The target was the bacterial transcriptional activator CopR: MLQPREFRLLEYLMRNAGQVVTRTMLLEKVWDYHFDPQTNVIDVHISRLRSKIDKGFERPLLHTIRGAGYMIRDGLR

The starting antibody Fv, numbered sequentially along each chain, was: VH: EVQLVESGGGLVQPGRSLRLSCTASGFTFSNHLMSWVRQAPGKGLEWVAEIRNKARNYHTEYAESVKGRFTISRDDSKSIVYLQMNSLRTEDTALYYCTRDGNYYDGYEYSYNGGTDVWGKGTTVTVSS VL: DIQMTQSPSSVSASVGDRVTITCRASQSIVIDLNWYQQKPGKAPKLLIYAASLLESGVPSRFSGSGSGTDFTLTISSLQPEDFASYFCQQTYGYGVTFGGGTKVEME

Predicted structure:
Amino acid sequence: MLQPREFRLLEYLMRNAGQVVTRTMLLEKVWDYHFDPQTNVIDVHISRLRSKIDKGFERPLLHTIRGAGYMIRDGLR
Amino acid sequence: EVQLVESGGGLVQPGRSLRLSCTASGFTFSNHLMSWVRQAPGKGLEWVAEIRNKARNYHTEYAESVKGRFTISRDDSKSIVYLQMNSLRTEDTALYYCTRDGNYYDGYEYSYNGGTDVWGKGTTVTVSS
Amino acid sequence: DIQMTQSPSSVSASVGDRVTITCRASQSIVIDLNWYQQKPGKAPKLLIYAASLLESGVPSRFSGSGSGTDFTLTISSLQPEDFASYFCQQTYGYGVTFGGGTKVEME
Repeated sequence: MLQPREFRLLEYLMRNAGQVVTRTMLLEKVWDYHFDPQTNVIDVHISRLRSKIDKGFERPLLHTIRGAGYMIRDGLR
Repeated sequence: EVQLVESGGGLVQPGRSLRLSCTASGFTFSNHLMSWVRQAPGKGLEWVAEIRNKARNYHTEYAESVKGRFTISRDDSKSIVYLQMNSLRTEDTALYYCTRDGNYYDGYEYSYNGGTDVWGKGTTVTVSS
Repeated sequence: DIQMTQSPSSVSASVGDRVTITCRASQSIVIDLNWYQQKPGKAPKLLIYAASLLESGVPSRFSGSGSGTDFTLTISSLQPEDFASYFCQQTYGYGVTFGGGTKVEME
């Protein structure tokens, strides 16, 4: 099931569904960081979340937006 | 480095068939959706067909104007995408571009950019009596 | 099918002008709208993806905005190399649709 951080990450992404959520927004709102830790902490949690919510589904919901951040959305492509 | 090279265009009569090929290099071909886009002389761009990668079960989609007549396919081992064009009509006359969708999927990560970020130079198909 | 209505079909402009091109989708496409530049005899070049994100190597005078159904490409100060045709593209639906194009010409 979802770990606490994974749940908060999903909740924030869902509240902003259809909108690009930047790496900075995630650090501030989900990790409560006001600095860039220069680690892959967001990437690791995004990967874990993907494996739990998108695995086995035809249309992934969690998208990486190149150069900008992440987004939860439904799309046909 | 990243290249798409189309071939197989030519002059054909209506009702005949033609097969286009597109050879890709410089990127991980098997992770990308590939497409064909055409442009009639002096006209705008028209998407023709697309084929997803293995992780998306090679699903295809076609423009309504070509459905039932054109077939897109790919060979990931050779990094080639094909367009088989049957029952050609004069309105199929165009420059045909092979294109790479910027969306990336390796079975774990889906990266959306939505744009067509690599285009070939195109191969010309002329359908004329 | 999602139709893309692009306007104007052409615009005459001078170097330094601000040029605005619009695309309207027949239904919401969220942010799945891309912009391309095409010069005569060349393949199209991606300028903007996801409605507003600048492709690598594209000058910052190009910008995109909008979401849902109404989208705008803006060239803030037209340069000589910007005289070209521009196309929007939706990638939300099962089929991909381009706008009809806008030719930006020197006055």

Nothing was measured in the lab; all structures and binding effects were predicted.

## Variant 1

VL Y49Q replaced a framework tyrosine hydrogen-bonded to the backbone of target R66, and VL V96K replaced a valine grazing target R77. Binding-wise, the variant was predicted to be impaired. It could not be placed reliably, though a lysine near R77 may have been repelled.

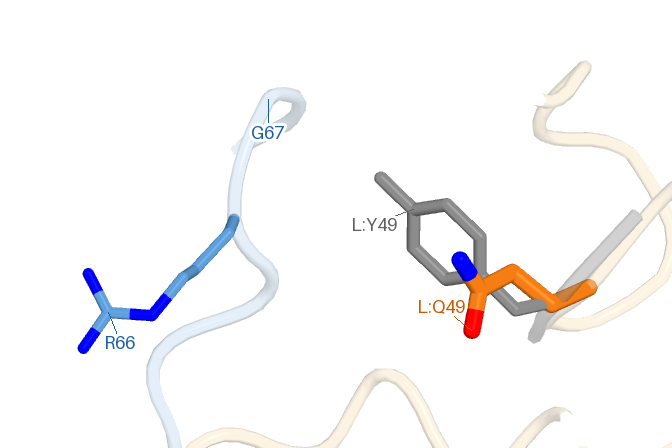
VL Y49Q (old side chain gray, new orange) is shown with target R66 and G67 (blue). In every panel, a dashed line is a polar contact in that particular model; the discussion ignores those that don't recur across predictions.

## Variant 2

VH S111M changed a CDR-H3 serine that only brushed target T64. The variant's predicted affinity rose above the baseline, so the mutation was kept. Methionine lay against T64, and its longer, nonpolar side chain probably covered surface that serine could not reach.

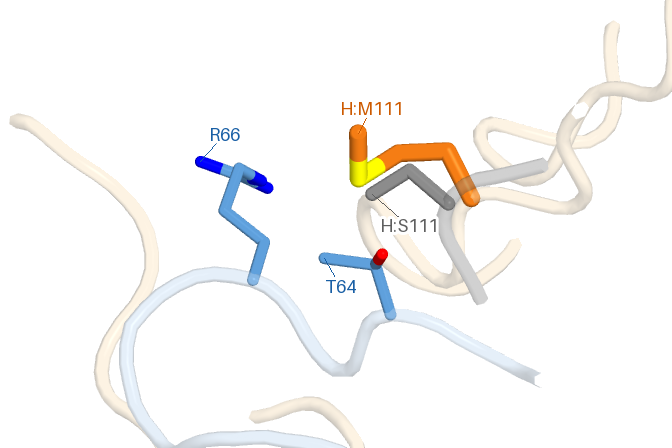
VH S111M is shown with target T64 and R66.

## Variant 3

VH L33Q, VH Y108P and VL Y49L came together. The leucine had skimmed target R77, the CDR-H3 tyrosine had contacted target S47, R50, S51 and K55, and the VL tyrosine had held target R66. In this binder, the trio sharply reduced predicted binding. No dependable complex emerged; proline may have distorted the loop, but its effect was not isolated.

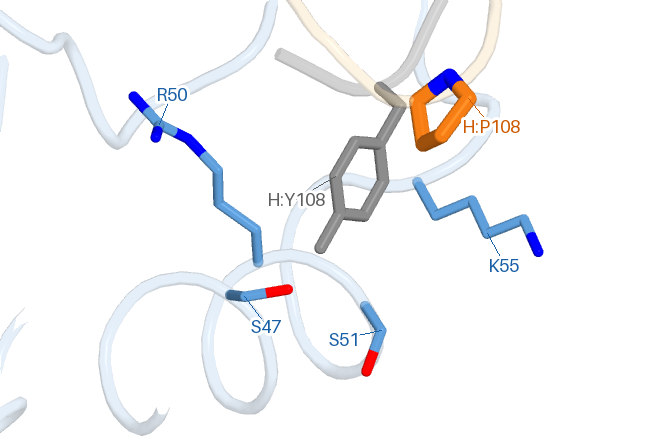
VH Y108P is overlaid on the earlier pose, with target S47, R50, S51 and K55.

## Variant 4

VH Y112Q changed a CDR-H3 residue touching target I65 and backbone-paired with target T64 and R66, while VL Y49H changed another R66 partner. Put simply, the binder was expected to stick about as before, and the baseline stayed. Glutamine kept the T64 backbone bond and histidine kept the R66 contacts, which may explain the tolerance.

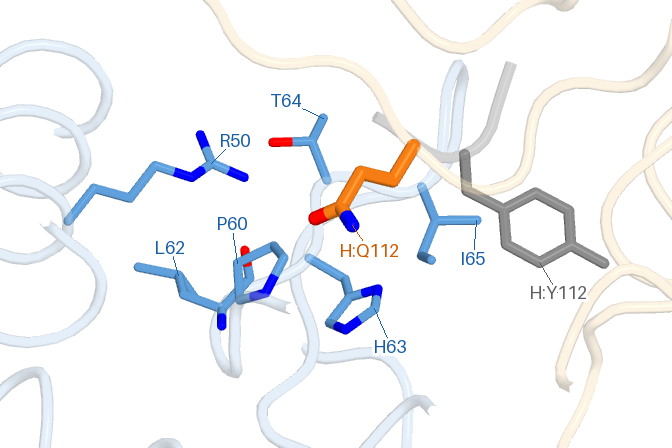
VH Y112Q is shown with target H63, T64 and I65.

## Variant 5

VH Y104H and VH D106E altered CDR-H3 residues without lasting target contacts, and VL V30R altered a CDR-L1 valine grazing target G18. Binding-wise, the prediction improved, and all three were carried forward.

VH E106 formed a salt bridge with target R66, and VL R30 formed one with target D74. Longer side chains probably brought complementary charges within reach. VH H104 remained unengaged, and VL Y49 released R66.

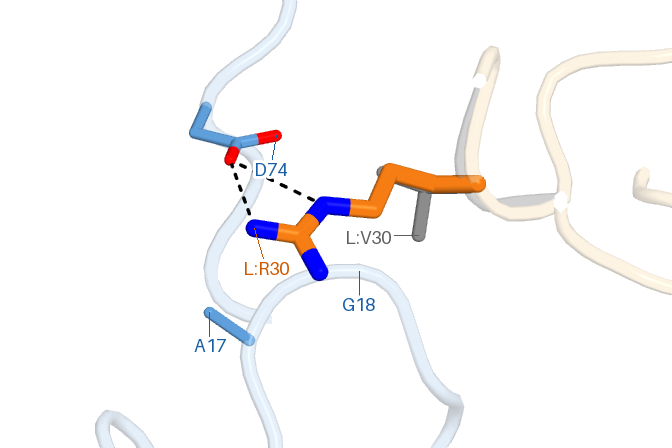
VL V30R is shown with target G18 and D74, the old binder overlaid on the new pose.

## Variant 6

VH E106W and VL D32W replaced acids salt-bridged to target R66 and R73, respectively. Predicted affinity sank far below the baseline. The binding geometry was uncertain, but bulky, neutral tryptophans could not have preserved either charge pair.

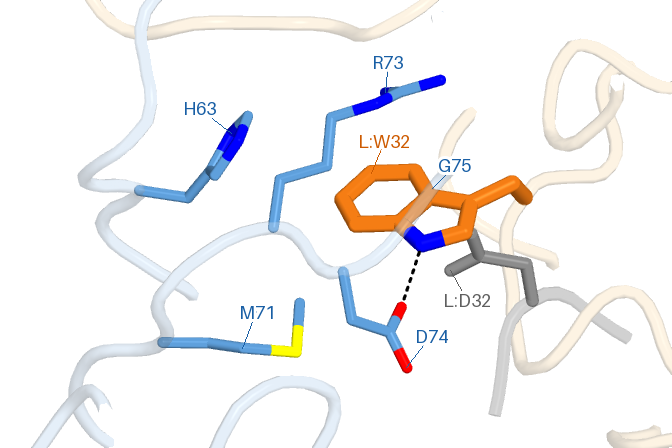
VL D32W is shown with target M71, R73 and D74.

## Variant 7

VH M111N removed the methionine resting on target T64 and R66. VL Y92F changed a CDR-L3 tyrosine that hydrogen-bonded to target D74 and also contacted G75 and L76. In this binder, the pair reduced modelled binding. Both replacements made only glancing contact, so the shorter side chain, the missing hydroxyl or both could have been responsible.

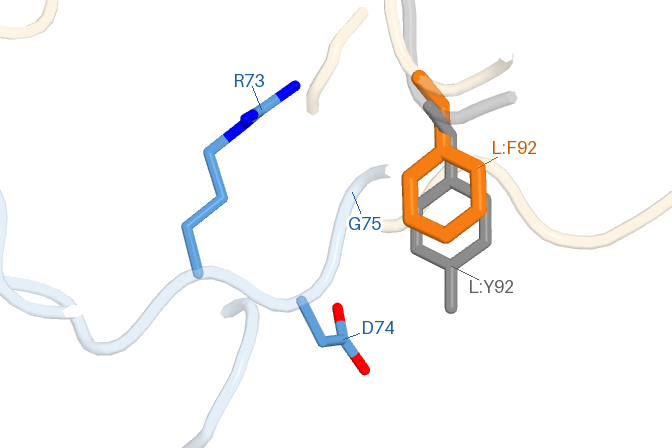
VL Y92F is shown with target R73, D74 and G75.

## Variant 8

VH E106D shortened the acid paired with target R66. VH E109Y replaced one salt-bridged to target R50 and hydrogen-bonded to target T64. Put simply, the binder was expected to stick less tightly. Aspartate lost R66, probably for lack of reach, while tyrosine merely leaned on R50.

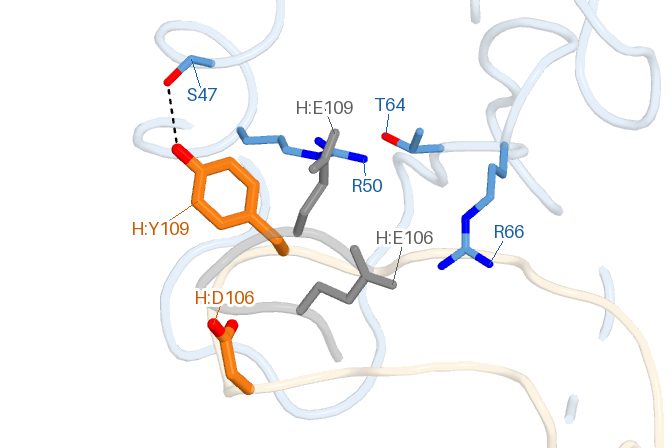
VH E109Y and VH E106D are shown with target R50, T64 and R66.

## Variant 9

VL D32H replaced the CDR-L1 partner of target R73, and VL Y94S removed a CDR-L3 ring lying against target L76. Binding-wise, the variant was computed to be weaker. Histidine hydrogen-bonded to target D74, apparently too little to offset the lost salt bridge and serine's poor coverage of L76.

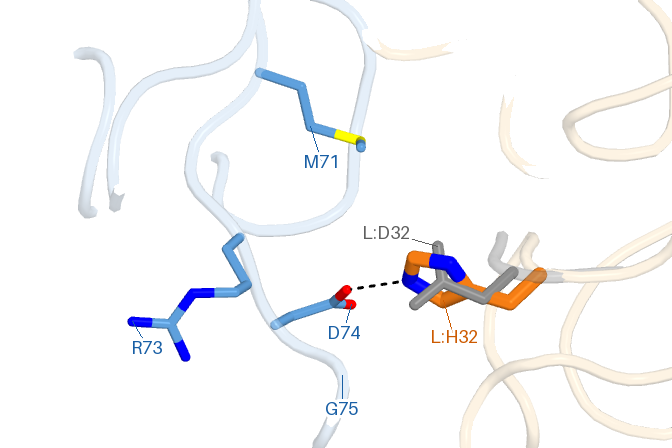
VL D32H is shown with target R73 and D74.

## Variant 10

VH E109Y was tried alone, replacing the glutamate that engaged target R50 and T64. Predicted affinity stayed about level with the baseline, which was retained. Tyrosine still rested against R50, suggesting that this salt bridge was dispensable and that VH E106D caused the loss in variant 8.

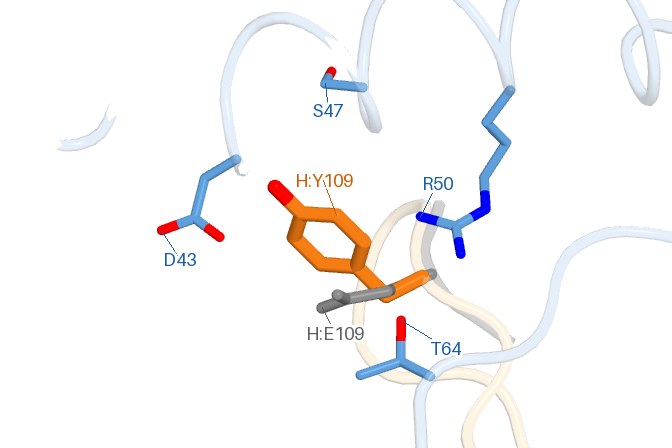
VH E109Y is shown with target S47, R50 and T64.

## Variant 11

VH M111S removed the methionine covering target T64 and R66, and VL V96T changed a valine against target R77. In this binder, the mutations lowered predicted binding. Threonine kept its contact, but serine hardly reached T64 and the VH E106 salt bridge disappeared. Methionine may therefore have helped position R66.

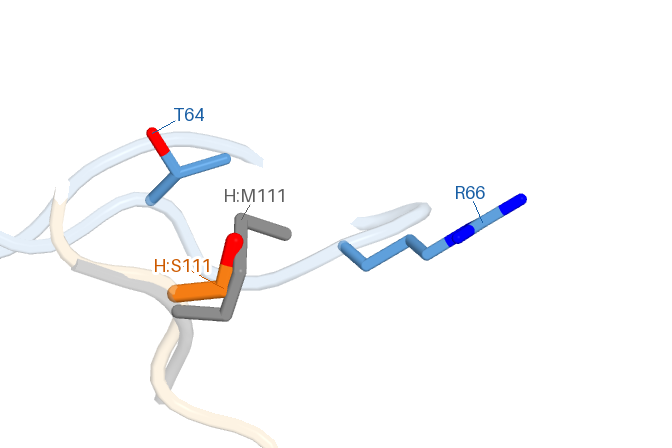
VH M111S is shown with target T64 and R66.

## Variant 12

VH R56Y changed a CDR-H2 arginine that bonded to the backbone of target E58 and touched R59 and P60. VH Y112T removed a ring contacting target H63, I65, M71 and R73. Put simply, the binder was predicted to hold far less tightly.

VH Y56 lacked the hydrogen bond, and VH T112 no longer reached M71 or R73. Either loss could have mattered, although an earlier baseline had tolerated glutamine at VH 112.

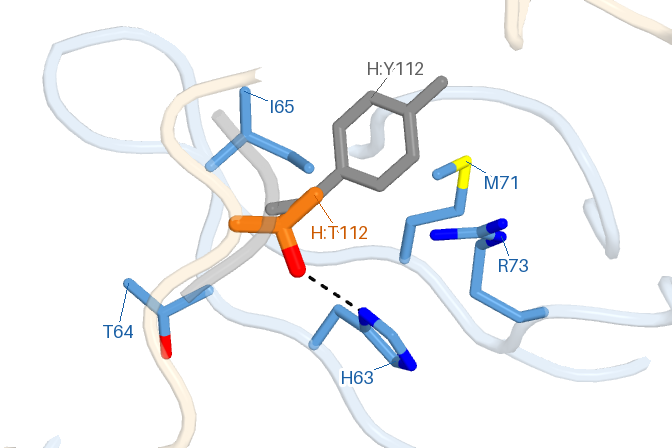
VH Y112T is shown with target H63, I65, M71 and R73.

## Variant 13

VH E109Q and VL D32G removed the charges paired with target R50 and R73, respectively. Binding-wise, the modelled variant was severely impaired. Glutamine still bonded to target T64, whereas glycine made no stable contact. Since VH 109 had already tolerated losing its charge, VL D32G was the likelier cause.

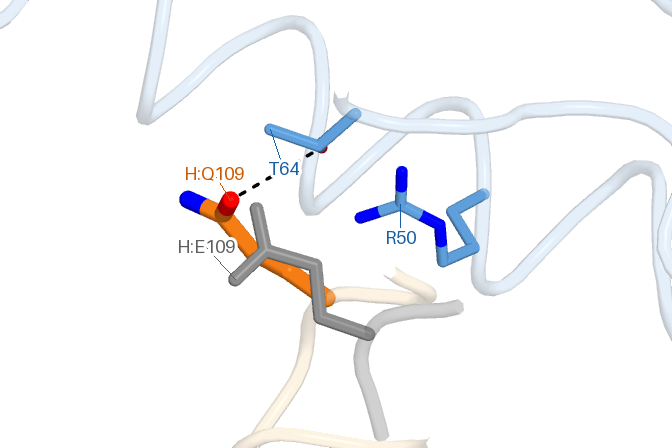
VH E109Q is shown with target R50 and T64.

## Variant 14

VH E106D shortened the partner of target R66, and VL Y94S removed the ring against target L76. Computed affinity fell far below the baseline. Neither replacement held the target, and VL Y92 lost its bond to target D74. The drop exceeded that of variant 8, suggesting that the VL Y94 ring mattered too.

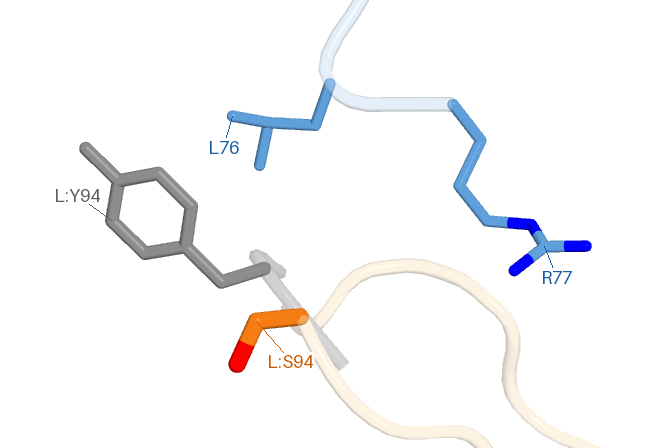
VL Y94S is shown with target L76 and R77.

## Variant 15

VH R52Q replaced a CDR-H2 arginine pressed against the similarly charged target R77. VL T91W replaced a CDR-L3 threonine whose backbone bonded to target R73. In this binder, the pair boosted predicted binding, and both were kept.

Tryptophan lay against R77 and hydrogen-bonded to it through its own backbone. VH L33 and VH N103 also gained R77 contacts, although VH D101 lost its salt bridge there. Reduced repulsion and fuller packing were both plausible reasons.

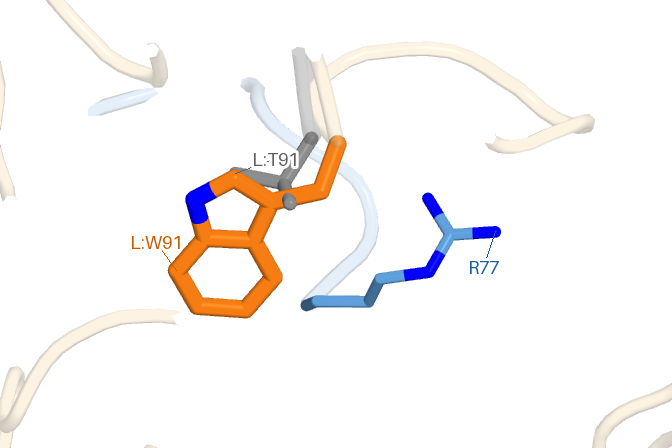
VL T91W is shown with target R77.

## Variant 16

VL R30V removed the arginine paired with target D74, while VL W91I and VL G93Q changed residues whose backbones bonded to target R77. Put simply, the binder was expected to stick much more weakly. The salt bridge and both backbone bonds vanished, although isoleucine still touched R77. Glycine may have allowed a loop shape that glutamine disfavored, but the three effects were not separated.

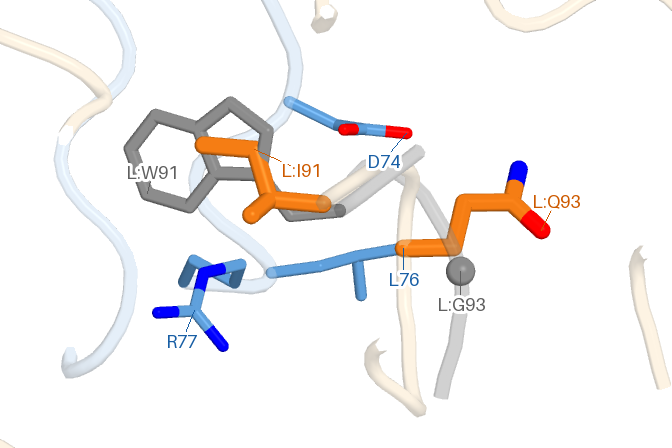
VL G93Q and VL W91I are shown with target D74, L76 and R77.

## What the predictions favored

Variant 15 was best overall, with predicted binding far better than the start: VH: EVQLVESGGGLVQPGRSLRLSCTASGFTFSNHLMSWVRQAPGKGLEWVAEIQNKARNYHTEYAESVKGRFTISRDDSKSIVYLQMNSLRTEDTALYYCTRDGNHYEGYEYMYNGGTDVWGKGTTVTVSS VL: DIQMTQSPSSVSASVGDRVTITCRASQSIRIDLNWYQQKPGKAPKLLIYAASLLESGVPSRFSGSGSGTDFTLTISSLQPEDFASYFCQQWYGYGVTFGGGTKVEME

It carried VH R52Q, Y104H, D106E and S111M, plus VL V30R and T91W.

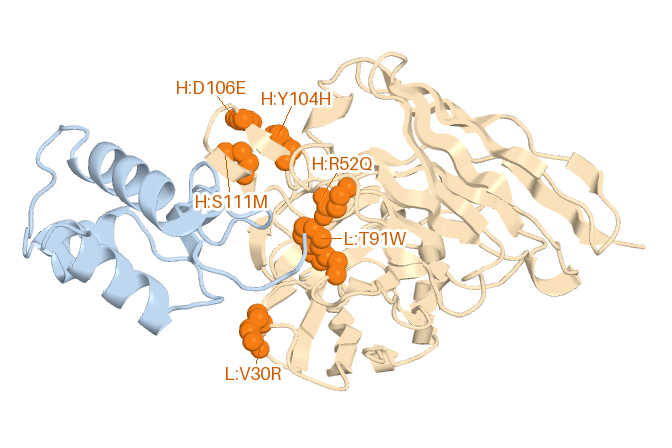
The final complex shows CopR in pale blue, the binder in pale orange and the mutated side chains as orange spheres.

The predictions favored a CDR-H3 running along target H63 to R66, with VH Y110 and Y112 backbone-paired to T64 and a long, nonpolar side chain at VH 111. That methionine was the only gain isolated by a single mutation. They also favored complementary charges: glutamate at VH 106 for target R66, aspartate at VL 32 for target R73, and arginine at VL 30 for target D74. Around the target's D74 to R77 tail, the preferred arrangement was aromatic VL W91, Y92 and Y94, with glycine at VL 93 and a neutral residue at VH 52.

VH 109 tolerated tyrosine, and VL 49 accepted histidine in an early background. Judging mostly from combined mutations, the changes to avoid were positive charge beside target R77, a shorter acid at VH 106, loss of the VL 32 acid, proline at VH 108, and small polar replacements for VH M111 or VL Y94.